# Side-chain swaps in a minibinder against a Bacillota resolvase

Target, a resolvase from Bacillota (possibly one domain of it): MEYFYAFIDNQKNKDFQLNMLEEQLNMKKQQVYIDEDEKGNVWNQLMETLNEFDKLYVPSFYMFSPDEEKLKVRLERLKEIRAKLYLIEENQDIDIDVLLDMLDYVESIKKERLAVKQREGIEKALKKKELGEGAYGRPRLDLPEDFEENIKAIMRKEMSHEVYREKIGMKRSTYYKYVKLFKDRWKQEQGG

Starting binder, 64 residues: MELSDEQVEVLRKIFYILMRSNSDDDGVDFDEDEAEELFGRFMRYLYYKYKNKNKEKEKEKEKE

Folding the sequences together gives this model.
Amino acid sequence: MEYFYAFIDNQKNKDFQLNMLEEQLNMKKQQVYIDEDEKGNVWNQLMETLNEFDKLYVPSFYMFSPDEEKLKVRLERLKEIRAKLYLIEENQDIDIDVLLDMLDYVESIKKERLAVKQREGIEKALKKKELGEGAYGRPRLDLPEDFEENIKAIMRKEMSHEVYREKIGMKRSTYYKYVKLFKDRWKQEQGG
Amino acid sequence: MELSDEQVEVLRKIFYILMRSNSDDDGVDFDEDEAEELFGRFMRYLYYKYKNKNKEKEKEKEKE
Repeated sequence: MEYFYAFIDNQKNKDFQLNMLEEQLNMKKQQVYIDEDEKGNVWNQLMETLNEFDKLYVPSFYMFSPDEEKLKVRLERLKEIRAKLYLIEENQDIDIDVLLDMLDYVESIKKERLAVKQREGIEKALKKKELGEGAYGRPRLDLPEDFEENIKAIMRKEMSHEVYREKIGMKRSTYYKYVKLFKDRWKQEQGG
Repeated sequence: MELSDEQVEVLRKIFYILMRSNSDDDGVDFDEDEAEELFGRFMRYLYYKYKNKNKEKEKEKEKE
């Protein structure tokens, strides 16, 4: 049996999708399941109807779920049922196990990056405690007065980061930390 | 499992969207070179994972 599901919070998009379904997939209304809010009541109805080897069509990856947490739960449910998933806009069927592996892999990478950032924050706090009165030591940035001007020149490819970093005698990790802070501030000033 | 070039391209798009999710939190930010390298590592991980799965015997479509 073949079914369609979408999360659509815009009524104009709903009308567009229904037209496309009738023309491309020749689906009856009883095969079409659409949630218009994040509660997922229609999804739950579909999960009570869907059987092993049934095929579920969705408009695209991002129209399958309102958020990433629910996306993973929904993919796990489809895997449990052994249903097939087809991405209409992408014009591909992709193994649910591969999609779940990707979600897990990305989550693992993000957790690792966050843990490194938290460890760096703890090390910075401990370093302040060792050097003085803990939180009373405001970090003084001993950046050269021309730091921002030189970073702009580097971004214009007039000089290399390594040449400038060695010139000012700064550690690589410290240097790129301040470069990132400058780029982030400059990006906000440019509107994006 | 063998993925077509088109399927790989779809996975690449999804991977980049997932990597950028919650980027406003400042805790996780990946530039394009990093994201591409990590996608390559993910594709290699998939290759070995499913290569080992393919070595397992297939079940026939018979009733047991």

The site centers on a target helix carrying the nonpolar Val98, Met102, Val106 and Ile109, along with Tyr105 and the charged Asp101, Lys110 and Arg113. Phe61, Glu68 and the stretch from Glu90 to Asp95 lie nearby. The binder covers this surface with two helices: the first presents Leu11, Ile14, Phe15 and Leu18, and the second Leu38, Phe42 and Leu46.

All structures and binding effects here are computed, so none should be taken as a measurement. Each step makes one swap in the current lead, the best binder so far.

## Step 1: p.Tyr45Trp

With p.Tyr45Trp, the binder's predicted hold on the target is essentially unchanged. Tyr45, in the second helix, only grazes the target's Asp101. The larger indole packs against that residue, but the binder's Leu46 stops doing so. One contact seems to replace another, and the lead keeps Tyr45.

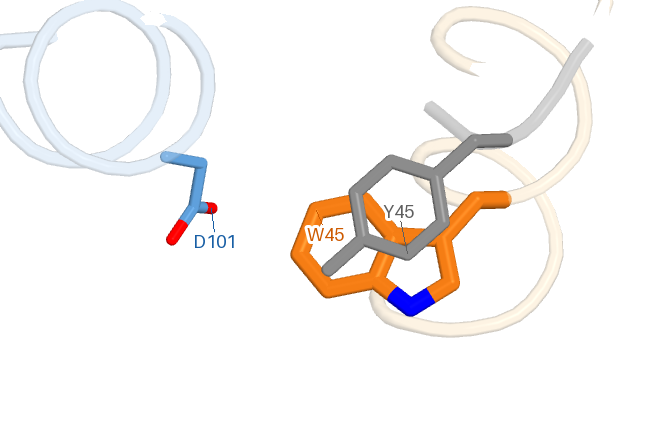
Close-up of p.Tyr45Trp beside Asp101, with the old side chain in gray, the new one in orange and target residues in blue. Only one of the repeated predictions is pictured each time, with dashes for its possible hydrogen bonds; the text counts only contacts that most of the models share.

## Step 2: p.Arg41Lys

Introduced into the current lead, p.Arg41Lys produces no net change in predicted binding. Arg41 sits in the second helix and just brushes the target's Tyr105. Lysine keeps the positive charge and the same marginal contact, so the guanidinium group appears dispensable. The swap is not kept.

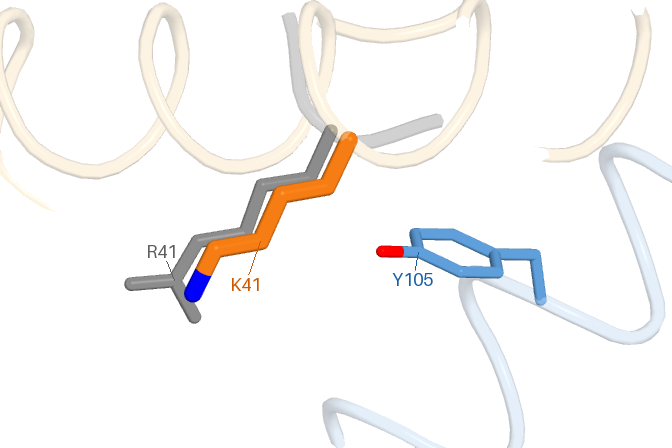
The p.Arg41Lys swap next to the target's Tyr105.

## Step 3: p.Leu18Tyr

Applied to the current lead, p.Leu18Tyr is computed to be binding-neutral. Leu18, in the first helix, packs against the target's Glu68, Met102, Leu103 and Val106. Tyrosine keeps Glu68 and Leu103 and reaches Phe61 and Leu71, but gives up Met102 and Val106. The backbone hydrogen bond to the target's Lys110 survives. This looks like an even trade of nonpolar surface, and Leu18 stays.

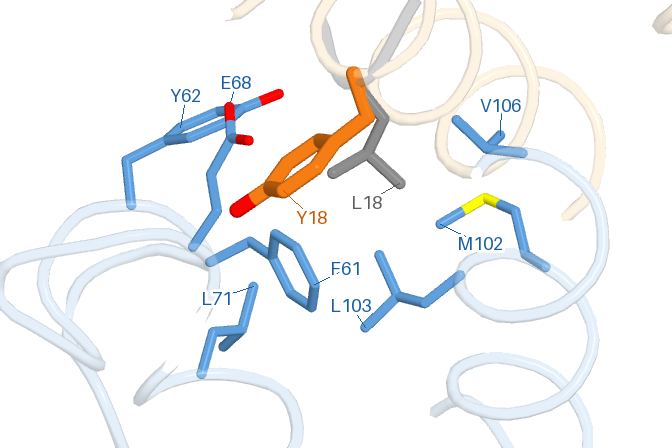
The p.Leu18Tyr swap among the target's Phe61, Tyr62, Glu68, Leu71, Met102, Leu103 and Val106.

## Step 4: p.Arg41Met

With p.Arg41Met, the modelled grip stays about the same. Methionine is long and flexible like arginine but uncharged, and it too only skims the target's Tyr105. The charge here therefore seems to contribute little. The lead retains Arg41.

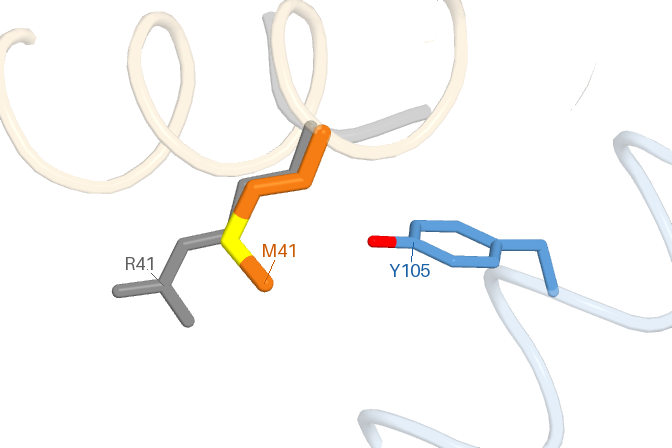
The p.Arg41Met swap beside the target's Tyr105.

## Step 5: p.Met1Ala

Introduced into the current lead, p.Met1Ala brings no expected gain or loss in binding. The N-terminal methionine rests on the target's Asp95 and Val98, while alanine makes no lasting contact. Chain ends are often mobile, which may be why this packing counts for so little. Met1 remains.

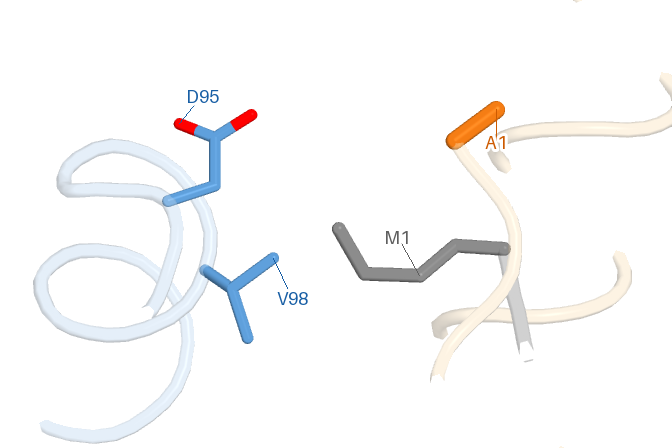
The p.Met1Ala swap near the target's Asp95 and Val98.

## Step 6: p.Phe30Tyr

Applied to the current lead, p.Phe30Tyr is neutral for predicted binding. Phe30, in the loop between the helices, packs against the target's Ile109 and Arg113. With the added hydroxyl, the ring keeps only Arg113. The binder's Met19 picks up Ile109, and its Tyr45 takes over from Phe15 against the target's Tyr105. These shifts plausibly cancel, and the swap is dropped.

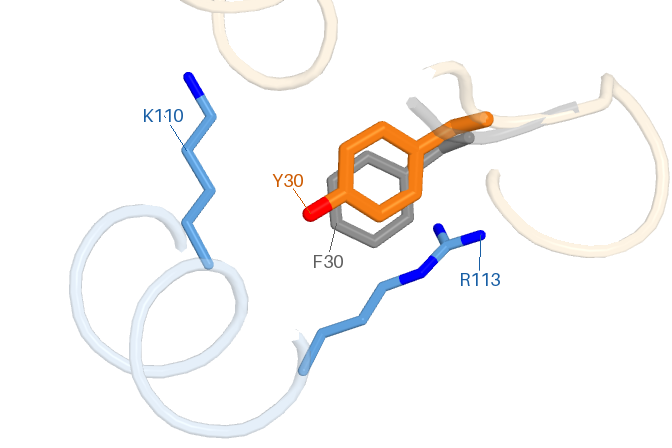
The p.Phe30Tyr swap by the target's Lys110 and Arg113, with the old binder overlaid on the new pose.

## Step 7: p.Ser4Thr

With p.Ser4Thr, the computed hold barely moves. Ser4 lies just before the first helix and hardly reaches the target's Gln92. Threonine's extra methyl adds no real contact, so the lead keeps serine.

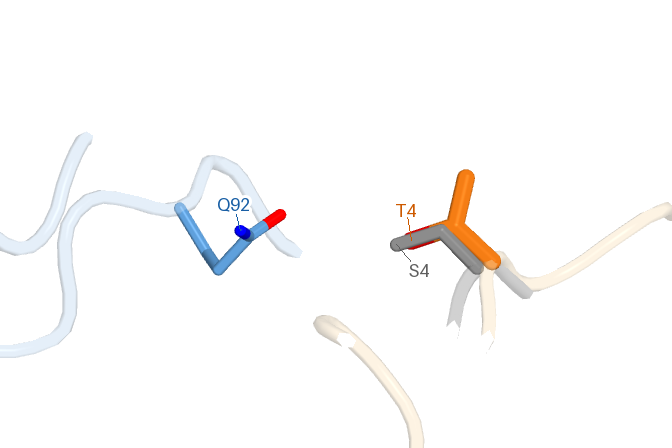
The p.Ser4Thr swap near the target's Gln92.

## Step 8: p.Leu11Tyr

Introduced into the current lead, p.Leu11Tyr produces a predicted gain in binding. Leu11, in the first helix, packs against the target's Ile94, Val98 and Met102. Tyrosine keeps all of these, extends to Leu99 and hydrogen-bonds to the backbone of Asp95. A ring tipped with a hydroxyl suits a nonpolar patch bordered by a loop with an available backbone partner, and that is the likely source of the gain.

The surroundings adjust as well. The binder's Ile14, Ile17 and Met19 gain the target's Leu99, Phe61 and Ile109, respectively. Meanwhile the binder's Gln7 loses its packing on Gln92 and its hydrogen bond to the Asp93 backbone, and its Val10 leaves Ile94. The Tyr11 design becomes the current lead.

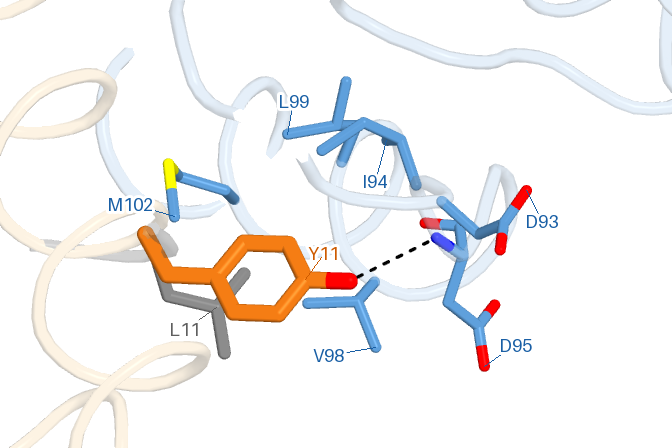
The p.Leu11Tyr swap among the target's Asp93, Ile94, Asp95, Val98, Leu99 and Met102, with the old binder overlaid on the new pose.

## Step 9: p.Phe42Val

Applied to the current lead, p.Phe42Val is predicted to disfavor binding. From the second helix, Phe42 spans the target's Val98, Asp101, Met102 and Tyr105. The shorter valine reaches only Met102 and Tyr105. The first helix also loses packing: Tyr11 comes off the target's Ile94 and Leu99, and Ile14 off Met102.

New contacts from the binder's Phe30, Tyr45 and Leu46, to Arg113, Tyr105 and Met102 respectively, apparently fail to compensate. The ring probably both covers the target helix and supports neighboring binder side chains. Phe42 stays.

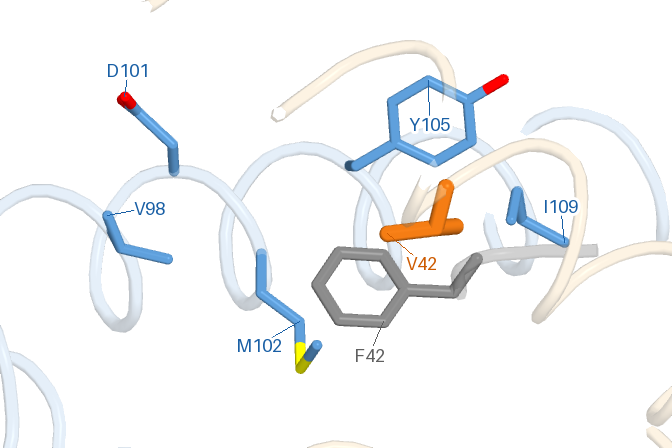
The p.Phe42Val swap against the target's Val98, Asp101, Met102, Tyr105 and Ile109.

## Step 10: p.Ser21Arg

With p.Ser21Arg, the binder's predicted hold tightens. Ser21, in the first helix, hydrogen-bonded to the target's Glu68 and Lys110 in the starting design, but has no stable contact in the current lead. Arginine is long enough to pack against Glu68. Their opposite charges may help, although the modelled contact is packing and not a salt bridge.

Elsewhere, the binder's Asp25 gains a salt bridge to the target's Lys110, and its Val28 loses contact with Lys117. The benefit could come from the arginine itself or from this rearrangement. Arg21 joins Tyr11 in the current lead.

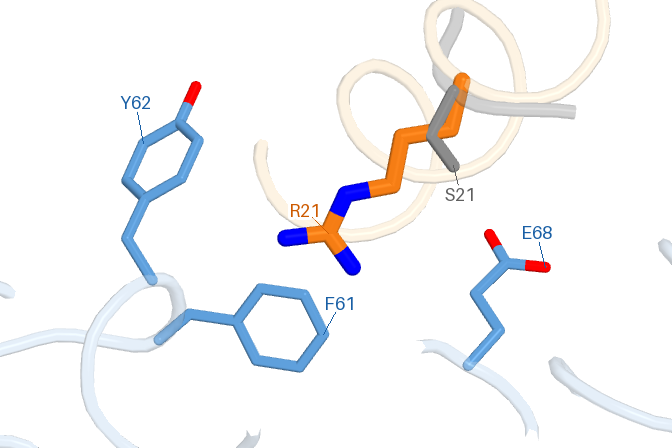
The p.Ser21Arg swap near the target's Phe61, Tyr62 and Glu68, with the old binder overlaid on the new pose.

## Step 11: p.Asn22Ser

Introduced into the current lead, p.Asn22Ser makes no net difference to computed binding. Asn22, in the first helix, leans on the target's Lys110, and the smaller serine does the same. The amide seems unnecessary for that contact. The lead keeps Asn22.

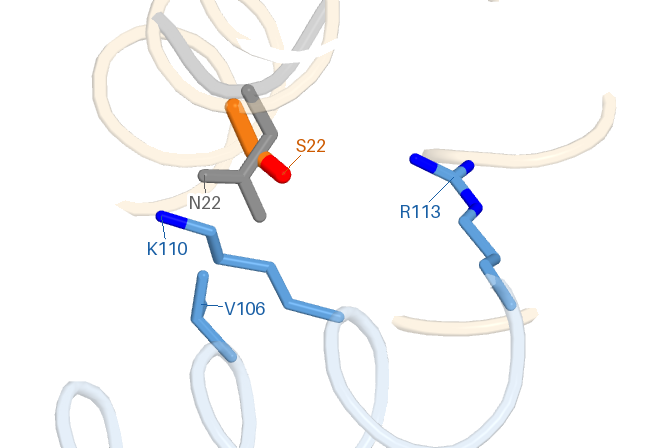
The p.Asn22Ser swap by the target's Val106, Lys110 and Arg113, with the old binder overlaid on the new pose.

## Step 12: p.Glu6Lys

Applied to the current lead, p.Glu6Lys comes out neutral for modelled binding. Glu6, early in the first helix, scarcely meets the target's Gln92. Lysine packs against the target's Asn91 and hydrogen-bonds to its backbone. A bond at the rim may do little more than replace one to water, while restraining a flexible side chain. The swap is not carried forward.

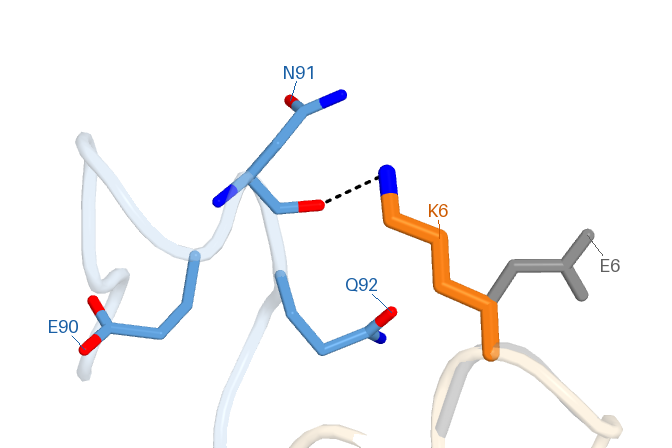
The p.Glu6Lys swap beside the target's Glu90, Asn91 and Gln92, with the old binder overlaid on the new pose.

## Step 13: p.Lys13Glu

With p.Lys13Glu, the expected hold is much as before. Lys13, in the first helix, packs against the target's Glu90 and forms a salt bridge with it. Glutamate loses the bridge and only grazes Glu90. Since even charge reversal is tolerated, this pair probably contributes little. Lys13 remains.

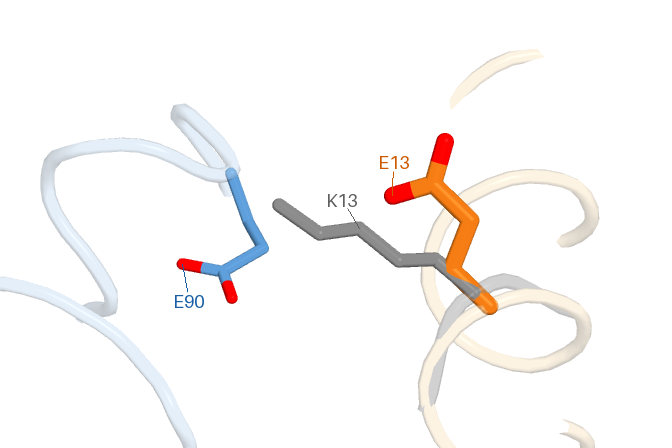
The p.Lys13Glu swap opposite the target's Glu90.

## Step 14: p.Asp25Glu

Introduced into the current lead, p.Asp25Glu leaves predicted binding about level. Asp25, late in the first helix, forms a salt bridge with the target's Lys110, and glutamate preserves it. The flexible lysine can presumably accommodate either length of acid. The lead keeps Asp25.

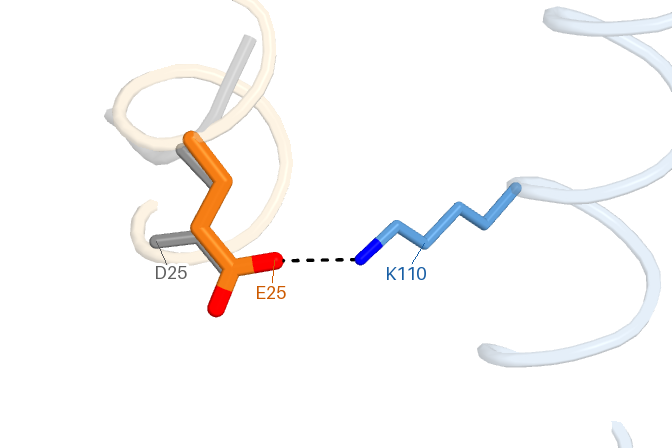
The p.Asp25Glu swap facing the target's Lys110.

## Step 15: p.Lys13Asn

Applied to the current lead, p.Lys13Asn is predicted to be binding-neutral. The short, uncharged asparagine gives up both the packing and the salt bridge with the target's Glu90, and finds no other steady partner. This agrees with the glutamate result in suggesting that the pair is optional. The lead is unchanged.

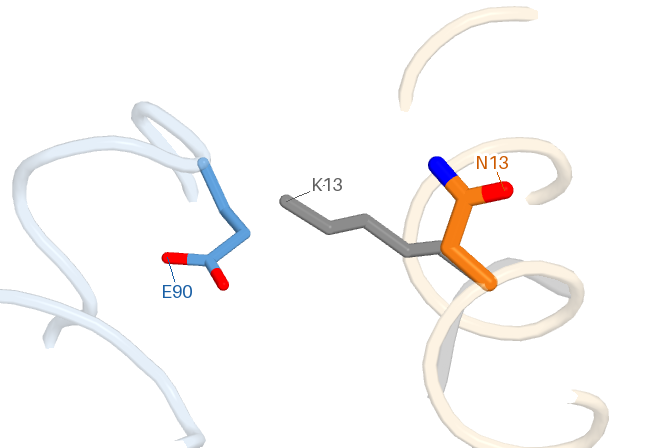
The p.Lys13Asn swap near the target's Glu90.

## Step 16: p.Leu38Met

With p.Leu38Met, the modelled hold is effectively the same. Leu38, in the second helix, packs against the target's Ile109, and its backbone hydrogen-bonds to Tyr105. Methionine keeps the packing without the hydrogen bond. Either nonpolar side chain seems adequate to cover Ile109, and Leu38 stays.

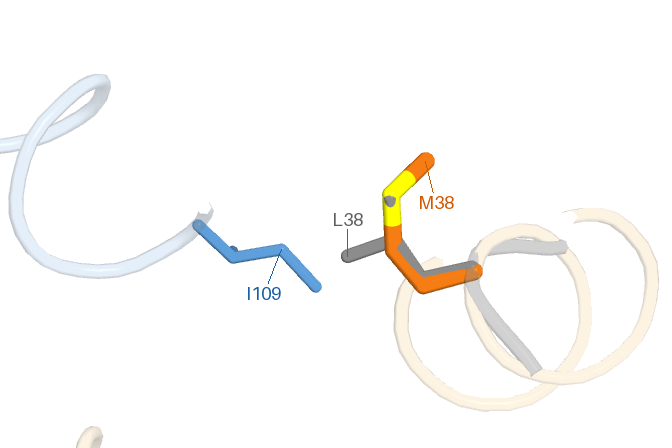
The p.Leu38Met swap against the target's Ile109, with the old binder overlaid on the new pose.

## Step 17: p.Arg41Leu

Introduced into the current lead, p.Arg41Leu produces a loss in predicted binding. Like arginine, leucine only brushes the target's Tyr105, so the local contacts do not explain the result. Farther away, the binder's Lys13, Met19 and Asn22 lose their packing on the target's Glu90, Ile109 and Lys110, respectively. The backbones of its Leu18 and Arg21 gain hydrogen bonds to Lys110, and its Val28 meets Arg113.

Lost charge alone is an unlikely cause, because methionine was tolerated, albeit in an earlier lead. The shorter, branched leucine may shift how the binder sits, but that is an inference. Arg41 is retained.

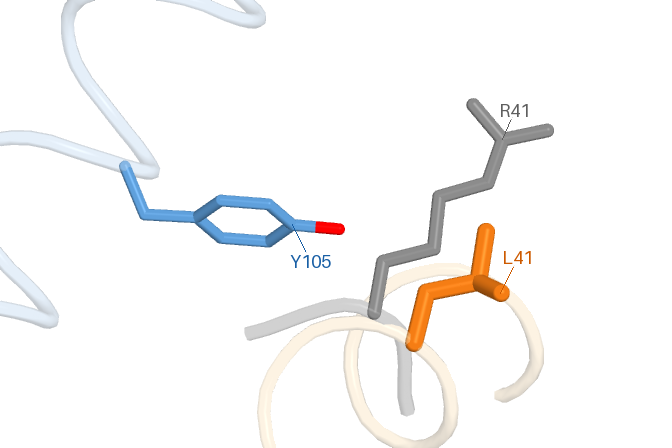
The p.Arg41Leu swap beside the target's Tyr105, with the old binder overlaid on the new pose.

## The resulting design

The best design overall is the lead from step 10, carrying p.Leu11Tyr and p.Ser21Arg. It is predicted to bind better than the starting binder, and its interface is modelled with confidence.

Final binder: MELSDEQVEVYRKIFYILMRRNSDDDGVDFDEDEAEELFGRFMRYLYYKYKNKNKEKEKEKEKE

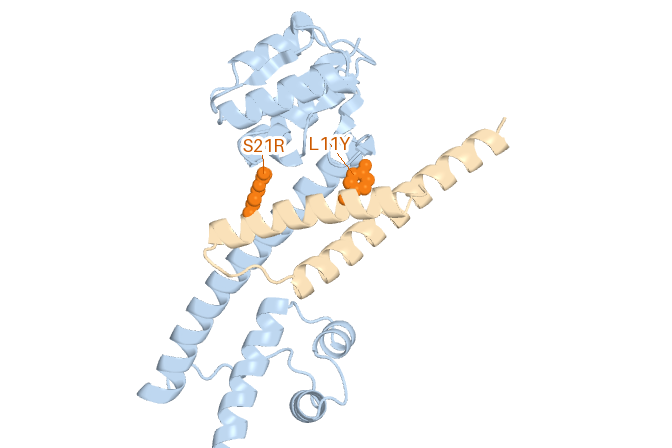
The whole final complex, with the target in pale blue, the binder in pale orange and the side chains that differ from the start as orange spheres.

## What this target wants from a binder

The predictions favor broad nonpolar coverage of the target's Val98, Leu99, Met102 and Val106, extending to Phe61 and Ile109. At binder position 11 they favor tyrosine, which combines packing with a hydrogen bond to the target's Asp95 backbone. At position 42 they favor phenylalanine's large ring over valine. The binder's Ile14, Phe15, Ile17 and Met19 fill out this surface, though none was varied. Position 18 accepts leucine or tyrosine, and position 38 leucine or methionine.

Around that core, the predictions favor arginine over serine at binder position 21, where it reaches the target's Glu68. Either acid at position 25 pairs with the target's Lys110. The binder's Glu34 and Lys49 form salt bridges with the target's Arg113 and Asp101, but their value is untested.

Swaps at binder positions 1, 4, 6, 13, 22, 30 and 45 make little predicted difference, even when a contact appears or vanishes. The changes the predictions argue against are shrinking Phe42 to valine and placing leucine at position 41, where the longer arginine, lysine and methionine are all tolerated.